Substitutions in a nanobody directed at protein pyrBI

The target is protein pyrBI from Eubacteriales, and the sequence used here may represent a single domain of it. The site is mainly a helical surface, where hydrophobic side chains lie among lysines and glutamates, with smaller contributions from a loop and a strand.

Target sequence: MRRITSACLLQTMRFDNLNGENPEQELEIYCKKLDMKKAAYAIEEKTVQPGGALVVKIKRQYNQYKTDGYLE

The binder is a nanobody (VHH) of 117 residues with this starting sequence: QLQLVESGGGLVQAGGSLRLSCTASGSVFVQGWFRQGPGKEREFVASILVAIGDIYYVDSVKGRFTISRDNAKNTLYLQMNSLKSEDTAVYYCAADTEDDDDFFTHWGKGTRVTVSS

Computed backbone of the complex, before any changes:
């Protein structure tokens, strides 16, 4: 039986600069959450949009799978 | 499933104070407060990263509102001082857990705060 032996997630996320939200602060909190889970991650791209929203592409460890260099 | 129960809302005169409470039924990573005023979008008010202790406020409430937590009771408080008519809203407790991939995945039913002039 073949099992998944390594994996990562690639996510694109938007943090809006509306309704009292601070996008850079929210990204910081998100990364602290990953740190608490002991999940490895790498930020691939971080782009400030018109109006101050933040779009972030991140690679991260999924469900404790080995990442085998996928986060480089 | 994580449940959040708010209490402490009511009617208060401008310049007055209220304290809101939110009890969580289980462990949370972030716990915080949002509010929705009449005809407005829901907005962030304040939050705490429970294990870390970092606290965040929206600018409009800094110096007037104070967040605190009783970890033994798993209860978050919002002390609201120097209340203004623009603070009138339904206040929602929100939280997420370490296992949630997103923020504020669980919401209470809300508690109404009315500030009369």
């Amino acid at each position: 039986m073949r099992r998944i032996t390594s994996a990562c997630l690639l996510q694109t996320m938007r943090f809006d600069n509306l309704n009292g939200e601070n996008p850079e602060q929210e990204l910081e909190i998100y990364c602290k959450k990953l740190d608490m889970k002991k999940a490895a991650y790498a930020i691939e791209e971080k782009t400030v949009q018109p109006g101050g929203a933040l779009v972030v592409k991140i690679k991260r460890q999924y469900n404790q799978y080995k990442t085998d260099g996928y986060l480089e | 499933q994580l449940q959040l129960v708010e209490s402490g809302g009511g009617l208060v005169q401008a310049g007055g104070s209220l304290r809101l409470s939110c009890t969580a039924s289980g462990s949370v990573f972030v716990q915080g407060w949002f509010r929705q005023g009449p005809g407005k979008e829901r907005e962030f008010v304040a939050s705490i990263l429970v294990a870390i202790g970092d606290i965040y406020y929206v600018d409009s409430v800094k110096g007037r509102f104070t967040i605190s937590r009783d970890n033994a009771k798993n209860t978050l408080y919002l002390q609201m001082n120097s209340l203004k008519s623009e603070d009138t809203a339904v206040y929602y407790c929100a939280a997420d857990t370490e296992d949630d991939d997103d923020f504020f995945t669980h919401w209470g039913k809300g508690t109404r705060v009315t500030v009369s002039s």

Residues are numbered sequentially along each chain, without an antibody numbering scheme. Binding has not been measured, and all structures and outcomes here are computed predictions.

In the starting model, the binder's Phe29, Leu49, Ile52, Tyr56 and Phe103 cover the target helix from Gln25 to Met36. An acidic stretch of the binder, from Asp96 to Asp102, meets the target's Lys33, Lys37 and Arg60, while binder Glu43, Phe44 and Val58 lie against the target loop at Asn19 and Gly20. Each trial alters the best design so far, called the template, and is compared with it.

Trial 1 tests L49Y/Y56F, and with this pair the predicted interaction is undermined. In the template, binder Leu49 rests against target Ile29 and Lys32, and binder Tyr56 against Gln25 and Ile29. The variant cannot be placed reliably on the target, so its contacts are unknown. A ring at position 49 may crowd the helix, or the hydroxyl lost at 56 may matter, but the effects cannot be separated.

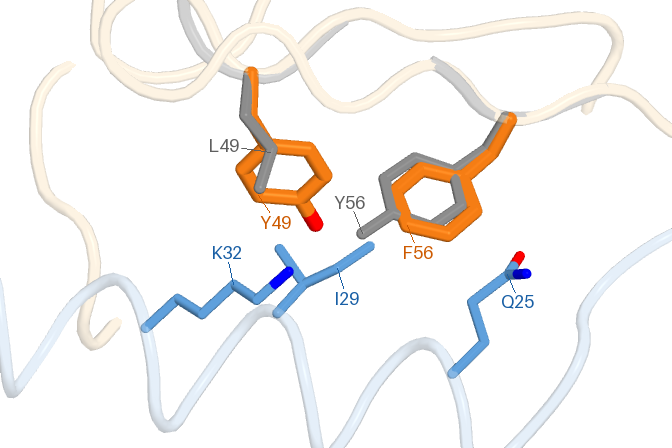
Binder substitutions L49Y/Y56F are laid onto the template's pose beside target Gln25, Ile29 and Lys32, with old side chains in gray, new ones in orange and target residues in blue. In every panel, a dashed line is a polar contact in that particular model; the discussion ignores those that don't recur across predictions.

Introduced into the binder in trial 2, E98D gives a predicted affinity that is conserved. Binder Glu98 lies against target Met36, whereas the shorter aspartate only grazes Lys33, Met36 and Lys37. The negative charge is retained, and the packing given up seems to be worth little. With no gain, the template keeps Glu98.

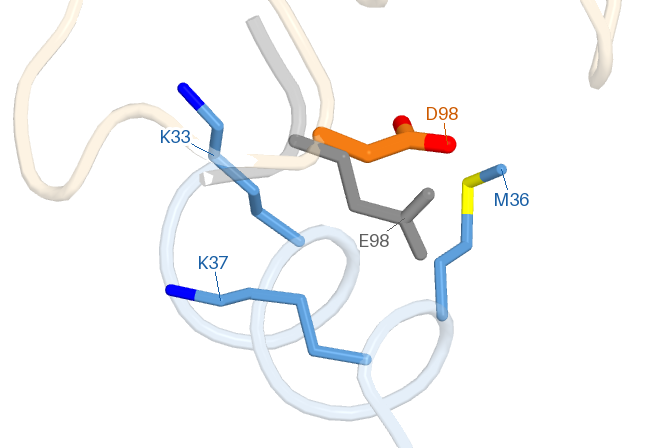
E98D is shown with target Lys33, Met36 and Lys37.

With I52R included in trial 3, the binder is expected to underperform the template. Binder Ile52 touches target Lys32 and Met36, and the arginine variant has no dependable bound arrangement. Methionine and the hydrocarbon stem of lysine both suit a nonpolar neighbor. Arginine probably spoils that match and brings a positive charge close to that of Lys32.

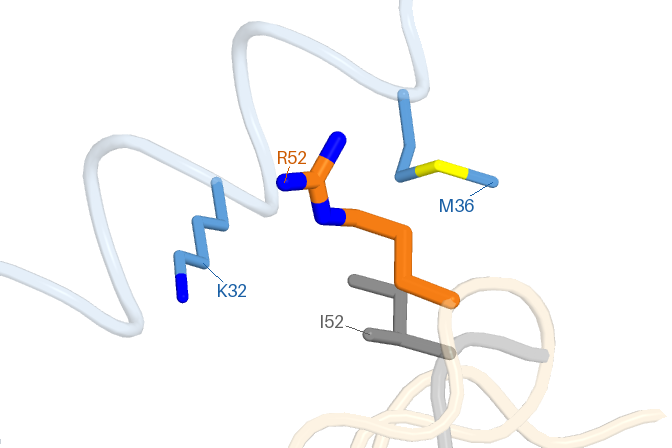
I52R is shown beside target Lys32 and Met36.

When Y56R/T97Q is introduced into the template in trial 4, modelled binding to the target declines. Beforehand, binder Tyr56 covers target Gln25 and Ile29, and the backbone of binder Thr97 forms a hydrogen bond with target Lys33. Afterward, the binder's placement is uncertain. Glutamine could in principle keep a backbone bond, which casts suspicion on the exchange of a ring for a cation, although neither substitution is tested alone.

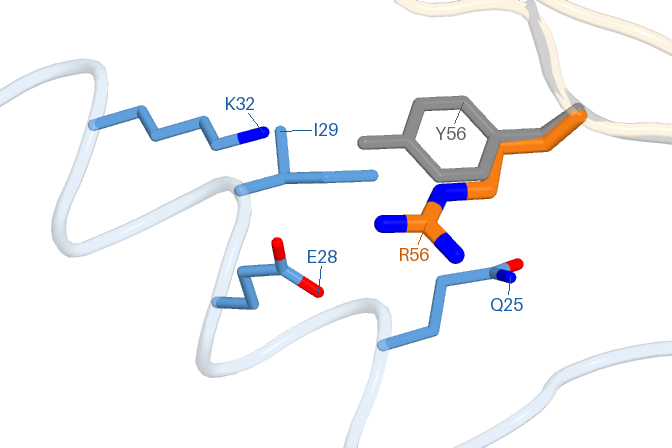
Y56R is superimposed on the template's pose, with target Gln25, Glu28, Ile29 and Lys32.

In trial 5, F29D/L49M pushes predicted binding essentially nowhere. Binder Met49 keeps the leucine's contacts with target Ile29 and Lys32. Binder Phe29 touches target Lys33 and Met36, while Asp29 reaches only Lys33. That lysine also gains packing from binder Phe103 and loses its hydrogen bonds to the backbone of binder Thr97 and Asp100. An acid near the target's lysines may make up for the losses. Neither substitution is carried forward.

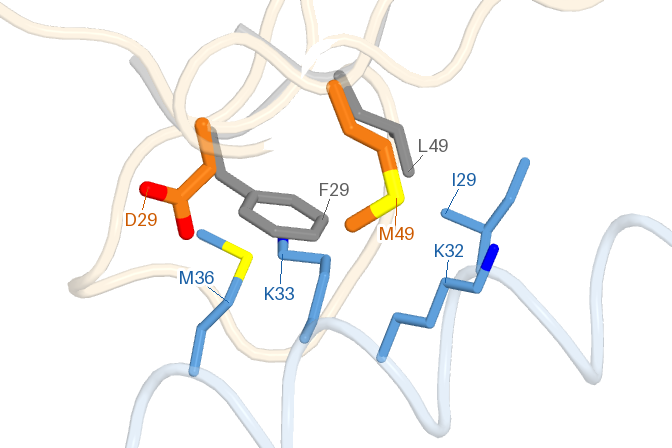
F29D/L49M is shown with target Ile29, Lys32, Lys33 and Met36.

Due to Y56P in trial 6, the computed interaction is weakened. The binder gives up the ring that lies over target Gln25 and Ile29, and no trustworthy complex emerges. Proline has little reach, restricts the backbone and lacks an amide hydrogen, so it may disturb the nanobody's own structure as well as the contact.

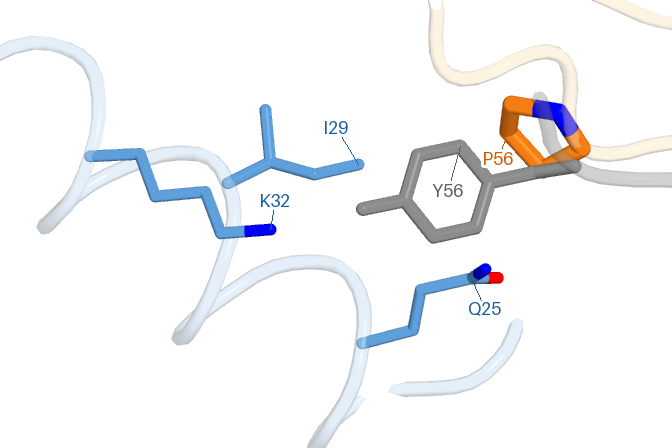
Y56P is shown near target Gln25, Ile29 and Lys32.

Placed in the binder in trial 7, Y56Q gives a predicted affinity that is compromised. The tyrosine's contacts with target Gln25 and Ile29 again give way to an uncertain pose. Glutamine is easy on the backbone and can form hydrogen bonds, so this result suggests that polarity cannot replace a broad aromatic face.

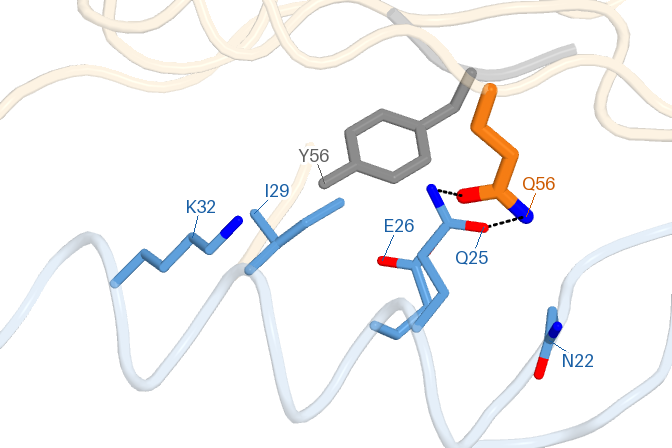
Y56Q is shown among target Asn22, Gln25, Glu26, Ile29 and Lys32.

As long as it carries F29K, the substitution of trial 8, the binder is predicted to fall short of the template. Binder Phe29 sits against target Lys33 and Met36, and the lysine variant cannot be positioned with confidence. A likely reason is that it removes the ring while adding a positive charge opposite a helix already rich in lysines.

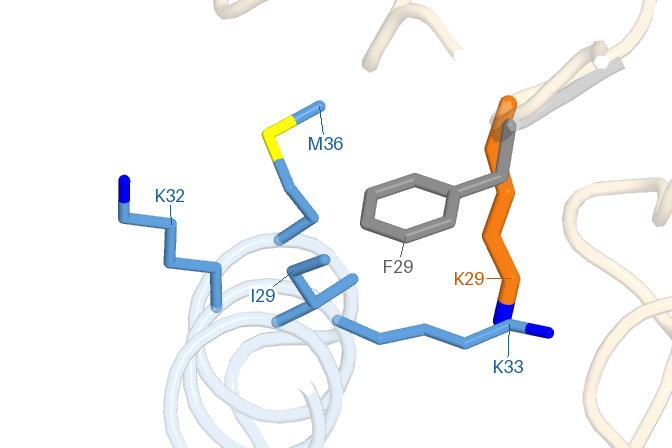
F29K is laid onto the template's pose, with target Ile29, Lys32, Lys33 and Met36.

When D101S enters the template in trial 9, computed binding declines. Binder Asp101 forms salt bridges with target Lys37 and Arg60, and the serine variant yields no reliable pose. A neutral hydroxyl cannot form an ion pair, so the loss of charge attraction is the simplest explanation.

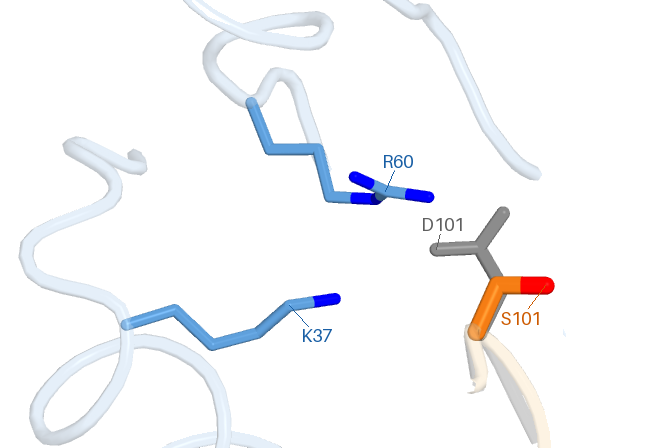
D101S is shown with target Lys37 and Arg60.

In trial 10, D102N leaves predicted binding basically where it is. Binder Asp102 bonds to target Lys33 through its backbone, and Asn102 makes the same hydrogen bond. The contrast with position 101 is instructive, since neighboring aspartates can differ in importance when one binds through its side chain and the other through its main chain. The starting design remains the template.

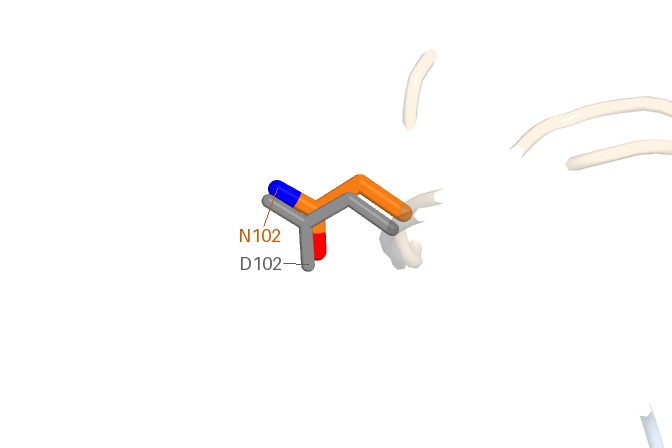
D102N is shown with no target residue near enough to be drawn.

Due to F103L in trial 11, the predicted interaction is reinforced. Binder Phe103 contacts target Glu26, Ile29 and Tyr30, while Leu103 in this model rests on Ile29 alone. Elsewhere, binder Phe29 extends its packing to target Ile29 and Lys32. The smaller side chain may let the helix settle more closely against that ring, so the benefit could arise away from the substituted residue. F103L is carried forward in the new template.

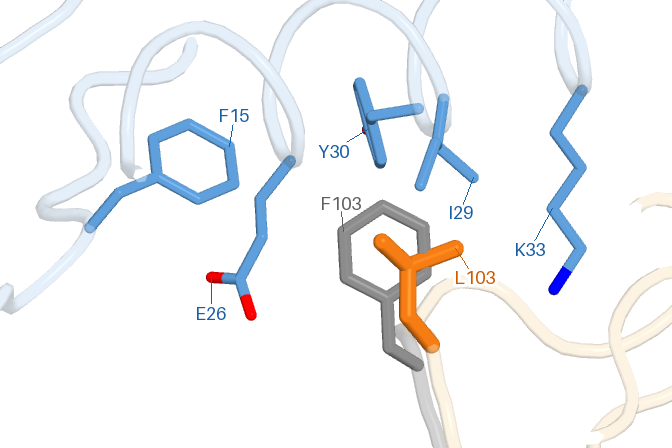
F103L is shown among target Phe15, Glu26, Ile29, Tyr30 and Lys33.

Introduced in trial 12, Y56L gives a modelled affinity that is severely compromised. In the current template, binder Tyr56 lies on target Gln25 and Ile29 and also forms hydrogen bonds with Glu28 and Lys32. The leucine variant has no credible pose. Leucine offers neither a flat ring nor a hydroxyl, and hydrophobic character alone appears insufficient here.

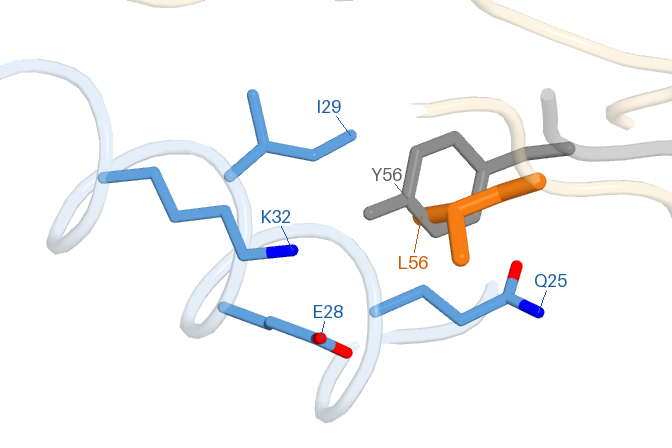
Y56L is shown with target Gln25, Glu28, Ile29 and Lys32.

With F29Q included in trial 13, the binder is expected to underperform the template. Binder Phe29 spans target Ile29, Lys32, Lys33 and Met36, but Gln29 retains only Lys33 and Met36. New contacts appear from binder Val30 to target Lys33, from binder Leu49 to target Met36, and from the backbone of binder Glu98 to target Lys37. They apparently fail to repay the lost packing, which is the same packing that arrives with F103L.

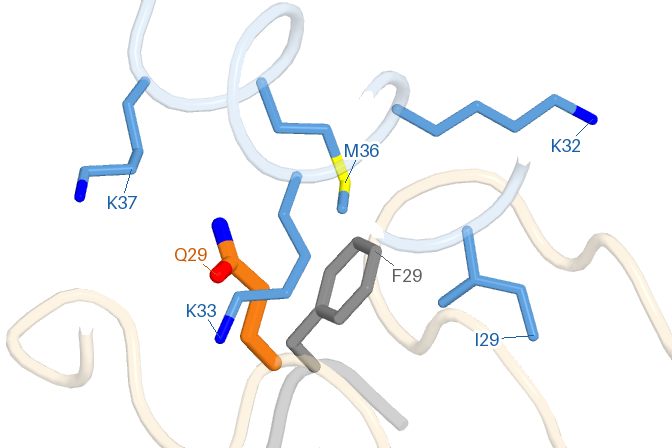
F29Q is shown beside target Ile29, Lys32, Lys33, Met36 and Lys37.

When Y56V is introduced into the template in trial 14, predicted binding declines sharply. No dependable complex is obtained. Valine is probably too short to cover target Gln25 and Ile29 as the tyrosine does, and its side chain cannot form the hydrogen bonds to Glu28 and Lys32. Every replacement tried at binder position 56 is consistent with a need for tyrosine's combination of ring and polar tip.

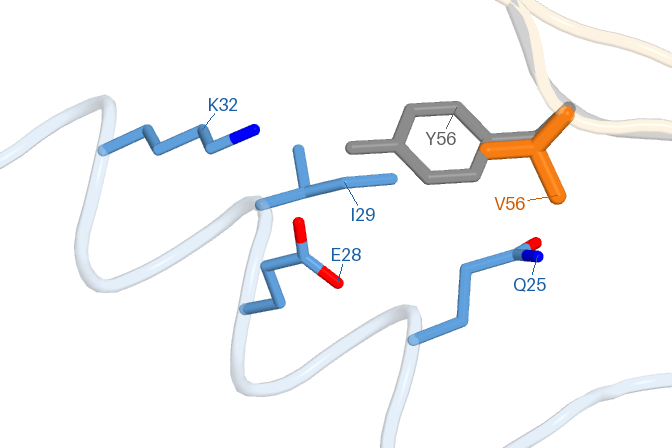
Y56V is superimposed on the template's pose, with target Gln25, Glu28, Ile29 and Lys32.

In trial 15, I52L/F104Y pushes computed binding upward. Binder Leu52 touches target Lys32 and Met36, just as the isoleucine does. Binder Phe104 has no consistent contact with the target, and Tyr104 only brushes Ile29. Binder Asp101 also loses its salt bridge to target Lys37. These contacts do not explain the gain, and neither substitution can be credited alone. Both join F103L in the template.

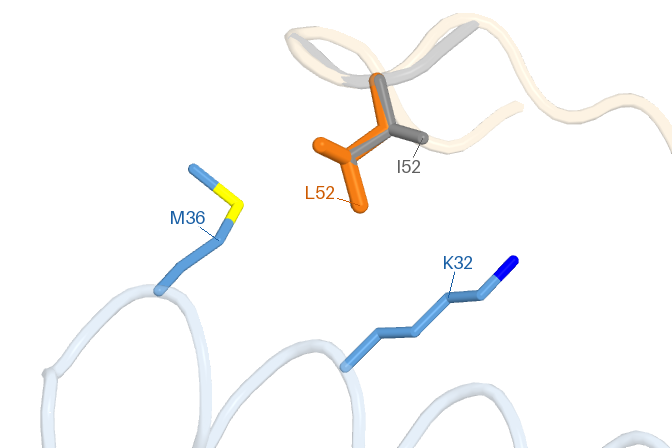
I52L is shown with target Lys32 and Met36.

Due to L49N/Y104S in trial 16, the modelled interaction is greatly undermined. In the template, binder Leu49 lies against target Ile29 and Lys32, and binder Tyr104 skims Ile29. The variant's contacts cannot be assigned with confidence. Smaller polar side chains probably leave this nonpolar patch poorly covered, though the loss of the ring at 104 could also unsettle the binder's loop.

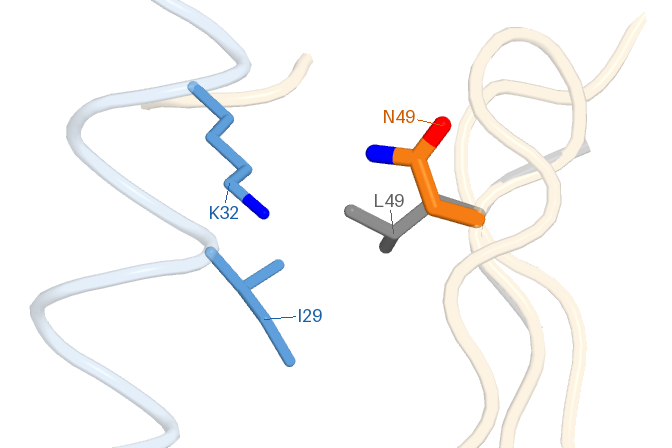
L49N is laid onto the template's pose beside target Ile29 and Lys32.

As long as F29Y/L103Y is included, as in trial 17, the binder is predicted to trail the template. Binder Tyr29 keeps the phenylalanine's contacts with target Ile29, Lys32, Lys33 and Met36, and adds hydrogen bonds to the backbone of Ile29 and Lys33. Binder Leu103 touches target Glu26, Ile29 and Tyr30 in this template, whereas Tyr103 loses Glu26 and adds a hydrogen bond to the backbone of Tyr30. Binder Phe44 also gains contact with target Gly20. The contacts alone do not account for the decline. Burying hydroxyls may cost more in lost hydration than the new bonds return, or a ring at 103 may again be too bulky.

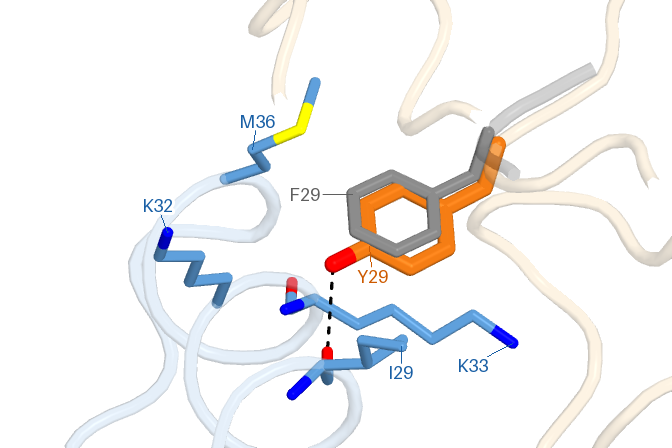
F29Y is shown with target Ile29, Lys32, Lys33 and Met36.

When E98L is introduced into the template in trial 18, predicted binding to the target improves. Binder Glu98 makes only glancing contact with target Lys33, Met36 and Lys37 in this template. Leu98 settles against Met36 and Lys37, and its backbone forms a hydrogen bond with Lys37. Although the nearby lysines might seem to call for an acid, neither glutamate nor aspartate forms a salt bridge from here. The position seems better suited to covering the methionine and the lysine's hydrocarbon stem, and E98L is kept.

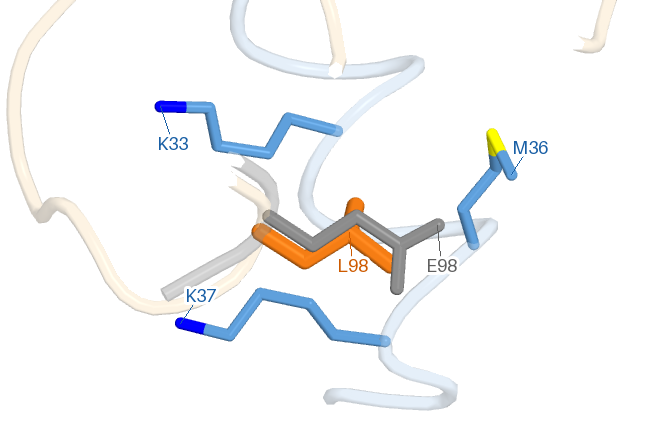
E98L is shown beside target Lys33, Met36 and Lys37.

The best design overall carries I52L/E98L/F103L/F104Y. It is predicted to be a far better binder than the starting design, and its interface is modelled with confidence.

Final sequence: QLQLVESGGGLVQAGGSLRLSCTASGSVFVQGWFRQGPGKEREFVASILVALGDIYYVDSVKGRFTISRDNAKNTLYLQMNSLKSEDTAVYYCAADTLDDDDLYTHWGKGTRVTVSS

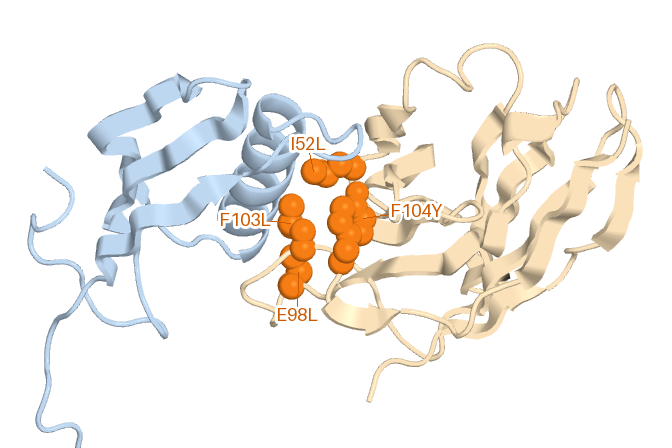
The whole final complex is shown with the target in pale blue, the binder in pale orange and the side chains that differ from the start as orange spheres.

Against this target, the predictions favor a binder that covers Ile29, Met36 and the neighboring lysine stems of the helix with largely nonpolar side chains. On the binder, this means phenylalanine at 29 and leucine at 49, 52, 98 and 103. The leucines at 98 and 103 are each supported by a single substitution, whereas Leu52 is supported only together with Tyr104, and methionine at 49 appears tolerable in the one pairing tested. Position 56 favors tyrosine over every alternative tried, with its ring on target Gln25 and Ile29 and a hydrogen bond to Glu28.

Around this core, the favored design pairs binder Asp96 with target Lys33 and binder Asp101 with target Arg60. Binder Asp54 pairs with target Lys32, though it also lies near the like charge of Glu28, and of these acids only Asp101 is tested. The binder's backbone at 97, 100 and 102 holds target Lys33, and the charge at 102 appears dispensable. The predictions argue against positive charge at binder positions 29 and 52, glutamine at 29, replacement of Tyr56 and removal of the acid at 101. They also disfavor small polar residues placed together at 49 and 104, and tyrosines placed together at 29 and 103, even though the latter add hydrogen bonds.